# Nanobody design against Sporosarcina YtxJ

Target, from the bacillithiol system redox-active protein YtxJ: MQELHTIEDWNRVVEQSNHHDPVLVIKHSTTCPISAAGYREFQSFETKIPKYCVIVQTSKDVSRKIDEDTGVKHESPQAILMKNGEVVWHAAHYDIQQSNLKKAVSAI

Starting nanobody (VHH): QVQLVESGGGLVQAEGSLRLSCLVSGDLSSFYTLGWYRQAPGKQREFVARINTRDYTNYADSVRGRFTISKDNSKKTLYLQMGSLQPEDTAVYYCRLSGLTEYWGQGTQVTVSS

The two are predicted to dock like this:
């Protein structure tokens, strides 16, 4: 799972999703137990879909850019499924579970 | 299940205006995006405009500044206000709801005469 550090990293992820290849992104807060639980579920989820993470404390500009580009209200932790430059599913907090991720990925 | 029904299409002269409506019915998730797409004869369906549940909007470059997307949640209706219409805007316009499952309306014809 690759960490996004810069706005350019995020822009590459958006462009990748525009080629009909879906992507998964998690916003993670390293100081929050709820985020740690969600991050573990997301990281453990086996899929062919590329997975990326943003560490909210160290990459606030990327986290804000994601909110601006997607129109999805920021949450932490927050998982986002993107396709064709558009968010098609998201979940936050304790809803970030492998069963929900599997359901979302299977629906696309 | 979701149903989308477009209305408001018709014949209009160049430089004219037209407002399309899309009535949305059925079970909606907490997050979705509503949009307008169009297809001219012999061409692929192309994106026109979209609006999500947070009122975040995007427009195709070809319509930016001329078209306005909006919604009225109480009437469960999506709108497209089309201004400064040109013959190249002639197409069937489709309402779309996107999320994990994608839904389309059956379309409404817009014809712009010169």

The site on the target spans strand residues L81 and E86 to H90, helical residues D67 to T70, A104 and A107, and loop residues G71 to H74, N84, G85 and I108. Numbering is sequential along each chain and follows no antibody scheme.

All structures and binding changes here are computational predictions, not observations. Each mutant is made from the running best, initially the starting nanobody, and compared with it.

## R96G and S98D

Both changes are in CDR3. The starting nanobody has no reliable pose, so the old residues' contacts are unknown. After these changes, the binder is predicted to bind more loosely, and they are dropped. The mutant cannot be placed either, so contacts offer no explanation.

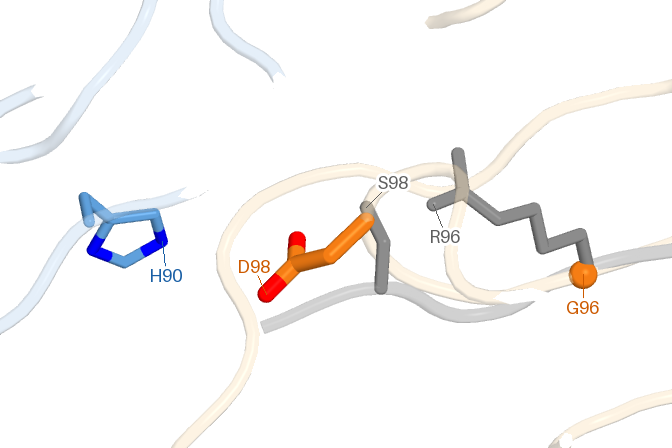
R96G and S98D near target H90, with the old binder laid onto the new pose, old side chains in gray, new ones in orange and target residues in blue. Only one of the repeated predictions is pictured each time, with dashes for its possible hydrogen bonds; the description keeps to bonds found in a majority of the models.

## L34S, T53L, R54K and T101V

Binder L34 is in CDR1, T53 and R54 in CDR2, and T101 in CDR3, all with unknown contacts. The changes render the binder far more potent in predicted binding, and this mutant becomes the running best.

A defined pose emerges, with binder K54 resting against target G71 and L53 grazing it. Binder S34 and V101 make no lasting contact. No single change can be credited from this comparison.

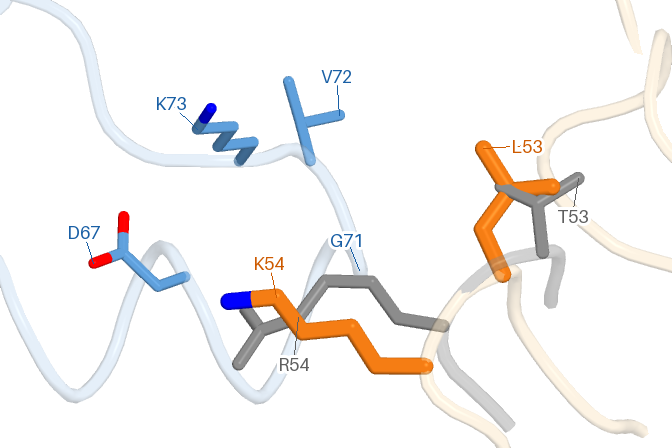
T53L and R54K near target D67, G71, V72 and K73, with the old binder laid onto the new pose.

## L28T and N58K

Binder L28 in CDR1 and N58 in CDR2 have no stable contact with the target. Under this variant, interaction is predicted to be favoured, and both changes are carried forward. The new residues do not engage the target either, leaving the gain unexplained.

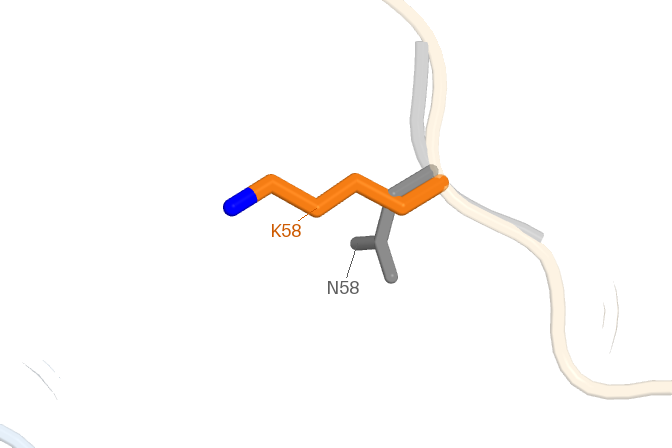
N58K, with no target residue close enough to draw.

## Y32F

In CDR1, Y32 lies against target V72 and V87 to H90, and hydrogen-bonds to the backbone and side chain of H90. After Y32F, the binder is expected to bind far more loosely, so tyrosine stays.

Phenylalanine still touches target V87, V88 and H90, but loses V72, W89 and the hydrogen bonds. Only the hydroxyl is missing, which suggests that it anchors the ring against the strand.

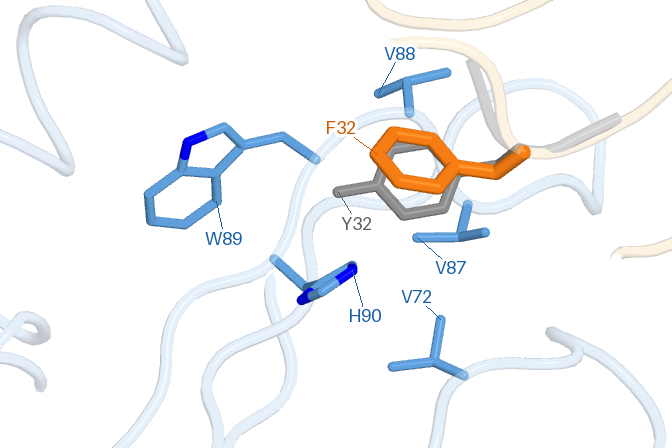
Y32F beside target V72 and V87 to H90.

## N52F

In CDR2, N52 hydrogen-bonds to the backbone of target E68 and touches T70 and G71. N52F renders the binder much less potent in modelled binding and is discarded. The pose becomes uncertain, plausibly because a bulky ring can neither donate that bond nor fit so near the backbone.

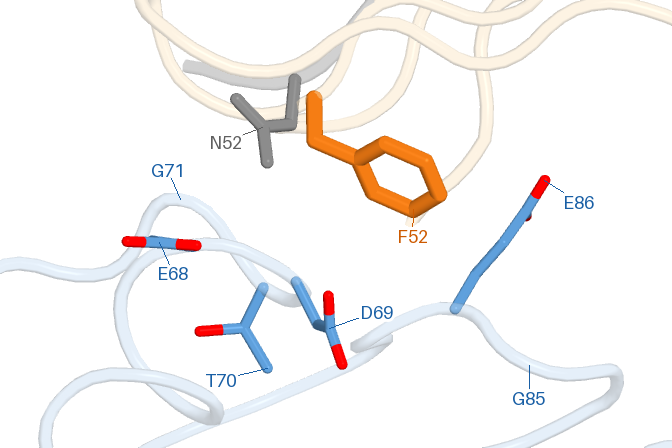
N52F laid onto the earlier pose, near target E68 to G71, G85 and E86.

## L53H

Binder L53 only brushes target G71. With histidine here, interaction is predicted to be strongly disfavoured, and leucine stays. No reliable pose remains. A polar ring may suit this spot poorly, though leucine's light contact does not explain so large a loss.

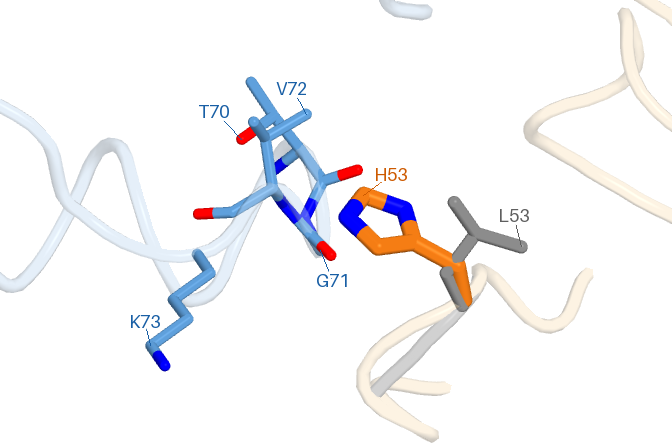
L53H laid onto the earlier pose, near target T70 to K73.

## L53I and L100R

Binder L53 grazes target G71. In CDR3, L100 forms a backbone-to-backbone hydrogen bond with target V88 and nestles among V88, W89, A104 and A107. After these changes, predicted binding is far looser, and neither is kept.

The mutant has no dependable placement. Arginine's charge probably suits that nonpolar patch badly, but isoleucine may also contribute.

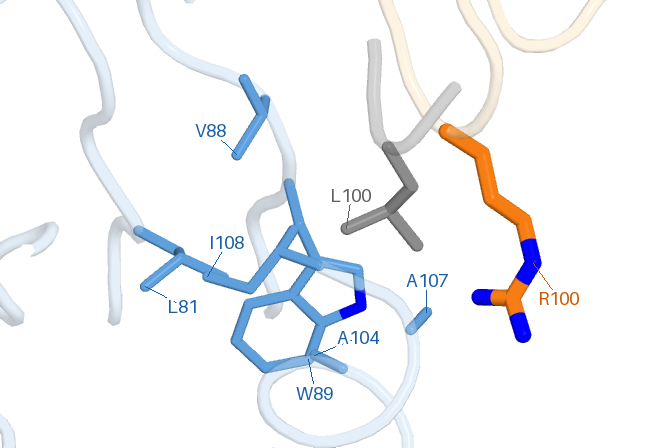
L100R laid onto the earlier pose, near target V88, W89, A104 and A107.

## Y32G, S98G, G99L and L100R

Binder Y32 and L100 hold the strand around target V88, while S98 hydrogen-bonds to target E86 and binder G99 skims V88. The set is predicted to render the binder far less potent and is dropped. The pose is unresolved. Losing the ring and the serine hydroxyl while adding bulk and charge could disrupt strand binding in several ways.

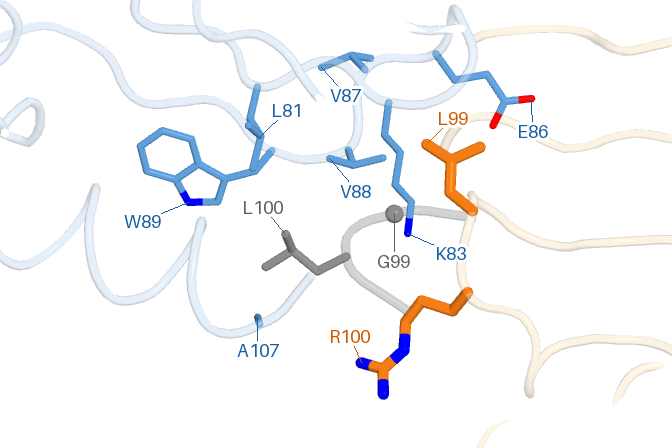
G99L and L100R laid onto the earlier pose, near target E86 to W89 and A107.

## N52V, Y56F, R96N and L100T

Binder N52 and Y56 in CDR2 meet target E68. In CDR3, R96 forms a salt bridge with target E86, and L100 covers the nonpolar patch. Under this variant, computed interaction is strongly disfavoured, and the running best stands.

No contacts can be assigned. Valine lacks the amide, asparagine the charge and threonine the nonpolar reach of the residues they replace, and any of these may matter.

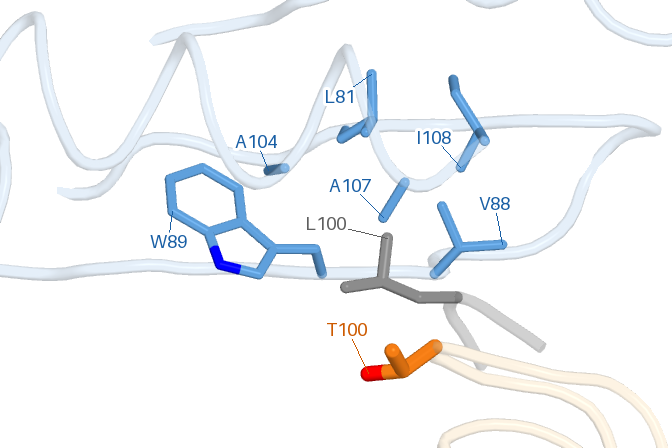
L100T laid onto the earlier pose, near target V88, W89, A104 and A107.

## T33I and G99D

In CDR1, T33 rests against target E86, and in CDR3, G99 lightly touches target V88. After both changes, the binder is expected to bind much more loosely, and neither is retained. It has no settled pose. Aspartate may be repelled by E86, or either larger side chain may crowd the strand.

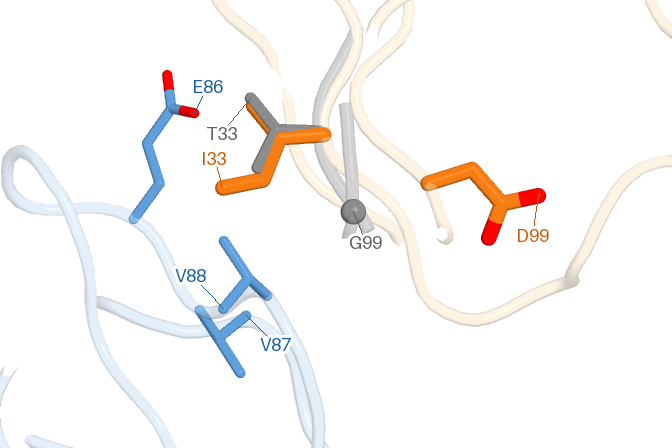
T33I and G99D laid onto the earlier pose, near target E86, V87 and V88.

## Y32Q and L53D

Binder Y32 bonds to target H90, and L53 sits at the edge of target G71. These changes render predicted binding far weaker and are discarded. The mutant cannot be placed reliably. Glutamine can hydrogen-bond but probably cannot replace the ring's broad packing, although its effect is not separated from that of aspartate.

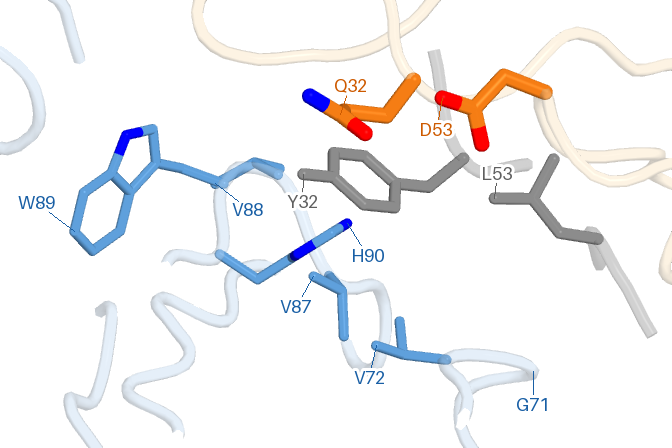
Y32Q and L53D with target G71, V72 and V87 to H90.

## Y32F and N52Q

Binder Y32 and N52 hydrogen-bond to target H90 and E68, respectively. Under this variant, interaction is predicted to be heavily disfavoured, and both old residues stay. Y32F alone keeps a pose and this mutant does not, hinting that the longer amide at 52 adds to the damage.

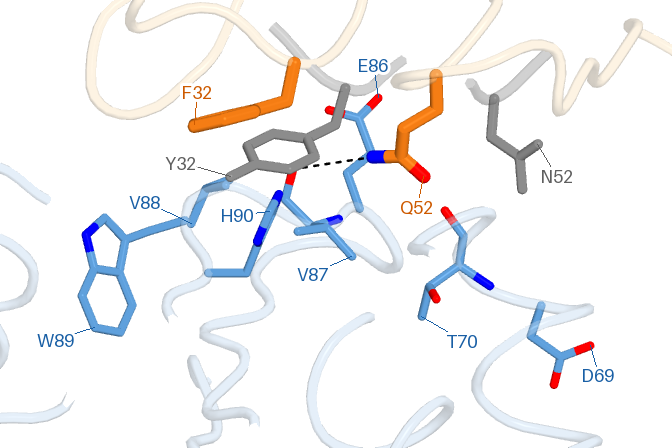
Y32F and N52Q with target D69, T70 and E86 to H90.

## L53F and L100V

Binder L53 brushes target G71, while L100 reaches target V88, W89, A104 and A107. After these changes, modelled binding is far looser, so both leucines remain. The pose is again uncertain. Valine may be too short for the patch, or phenylalanine too bulky at 53.

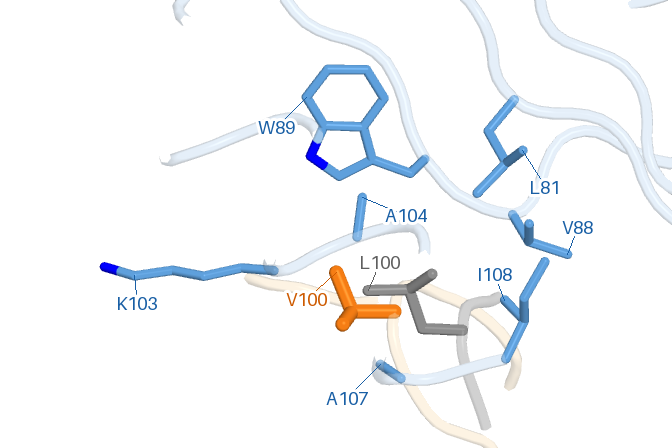
L100V with target V88, W89, A104 and A107.

## R96F

Binder R96 pairs with the negative charge of target E86. R96F renders the binder less potent in predicted binding and is not kept. Phenylalanine finds no steady partner, and binder S98 also loses its hydrogen bond to E86. Arginine may therefore both attract the carboxylate and help align it with serine.

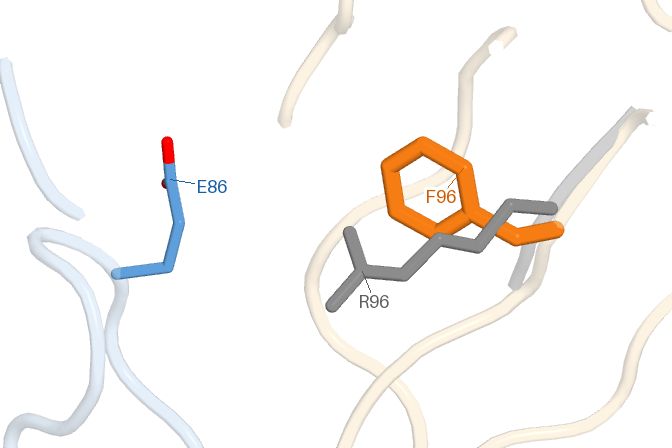
R96F beside target E86.

## F31L

In CDR1, F31 neighbours binder Y32 but makes no persistent target contact. With leucine here, interaction is predicted to be favoured, and the mutant becomes the running best. Leucine makes no such contact either, so any benefit is presumably indirect, perhaps through the shape of CDR1.

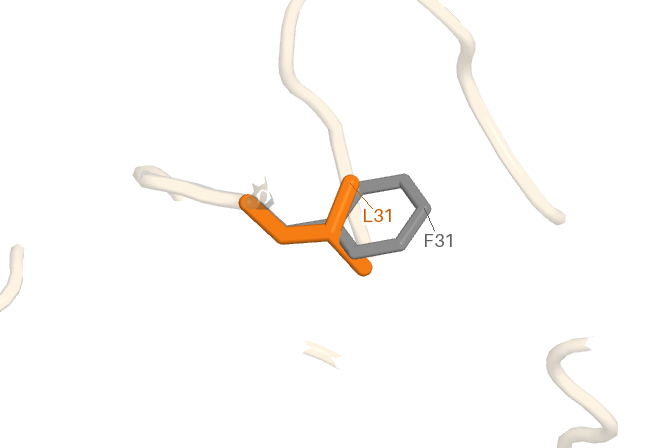
F31L, with no target residue close enough to draw.

## L53T and K54R

Binder L53 and K54, both at target G71, revert to their starting identities. After this, the binder is predicted to bind far more loosely, and the reversions are dropped.

T53 gains a hydrogen bond to the backbone of target G71, and R54 touches G71 and forms a salt bridge with target D67. However, binder Y32 loses target V72, W89 and its bond to the H90 backbone. The new polar contacts seem not to repay that loss.

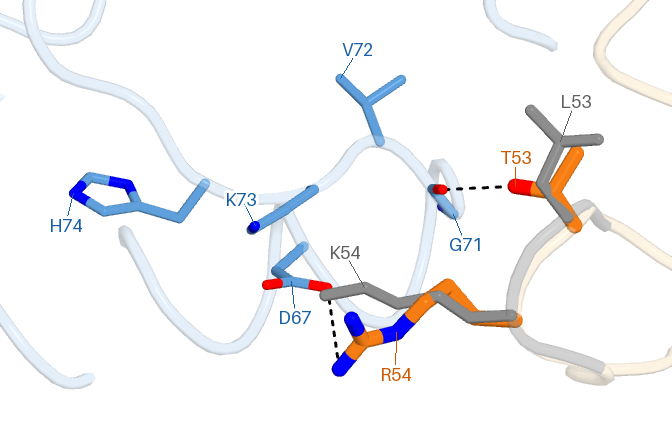
L53T and K54R with target D67 and G71 to H74.

## V101E

In CDR3, V101 has no steady target partner. V101E renders the binder less potent in computed binding, and valine stays.

Glutamate also lacks a partner. Binder R50 gains a hydrogen bond to the backbone of target N84, while Y32 again loses target V72, W89 and the H90 backbone bond. This suggests a shift in how the binder sits.

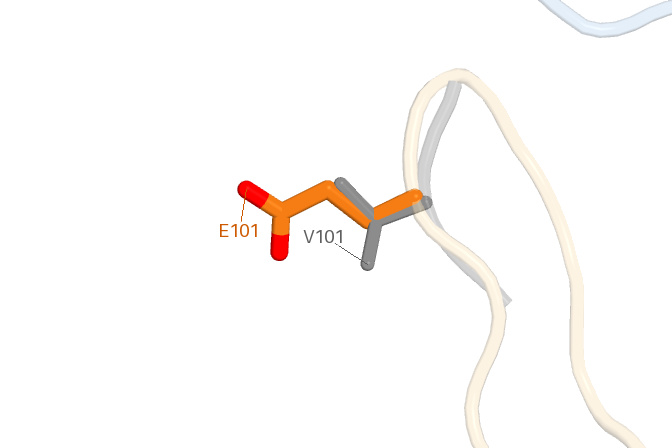
V101E, with no target residue close enough to draw.

## L53T

Binder L53, which grazes target G71, changes while K54 stays. Under this variant, interaction is predicted to be strongly disfavoured, and leucine is retained.

Threonine still grazes G71, but binder Y32 loses target V72 and its hydrogen bonds to H90. Leucine may thus help seat the tyrosine, which would fit the poor outcome of every mutant that replaces it.

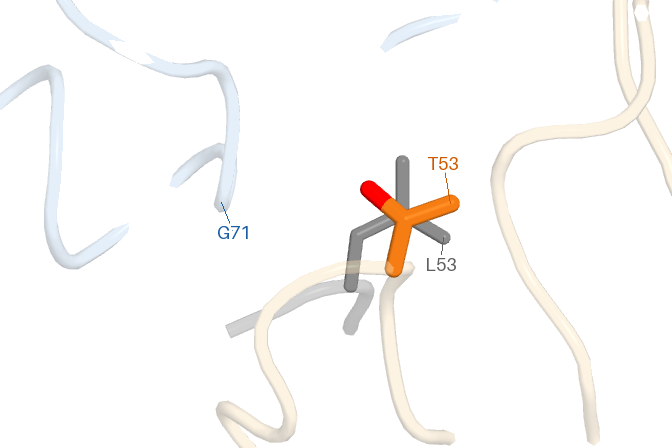
L53T beside target G71.

## L28T, F31L, L34S, T53L, R54K, N58K and T101V

The overall best design carries these changes. It has a confidently modelled interface and is predicted to bind far better than the start.

Final nanobody: QVQLVESGGGLVQAEGSLRLSCLVSGDTSSLYTSGWYRQAPGKQREFVARINLKDYTKYADSVRGRFTISKDNSKKTLYLQMGSLQPEDTAVYYCRLSGLVEYWGQGTQVTVSS

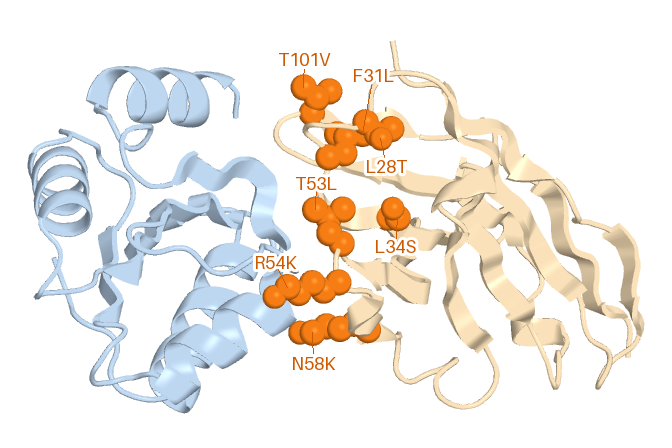
The final complex, with the target pale blue, the binder pale orange and side chains that differ from the start as orange spheres.

The predictions favour a binder that grips the target's E86 to H90 strand. Position 32 calls for tyrosine, with a ring for packing and a hydroxyl for target H90. Leucine suits position 100, pairing with the backbone of target V88 and covering W89, A104 and A107, though it is never changed alone.

Target E86 is met by positive charges at binder R50 and R96, a hydroxyl at S98 and packing from T33. Along target E68 to G71, binder N52 supplies a small amide, while K54 and Y56 add packing. Leucine is favoured at binder position 53 despite its slight contact.

The predictions argue against bulk at 52, an aromatic ring in place of R96, glutamate at 101 and, less certainly, short or charged side chains at 100. They also disfavour gaining polar contacts at the expense of Y32's hold on the strand.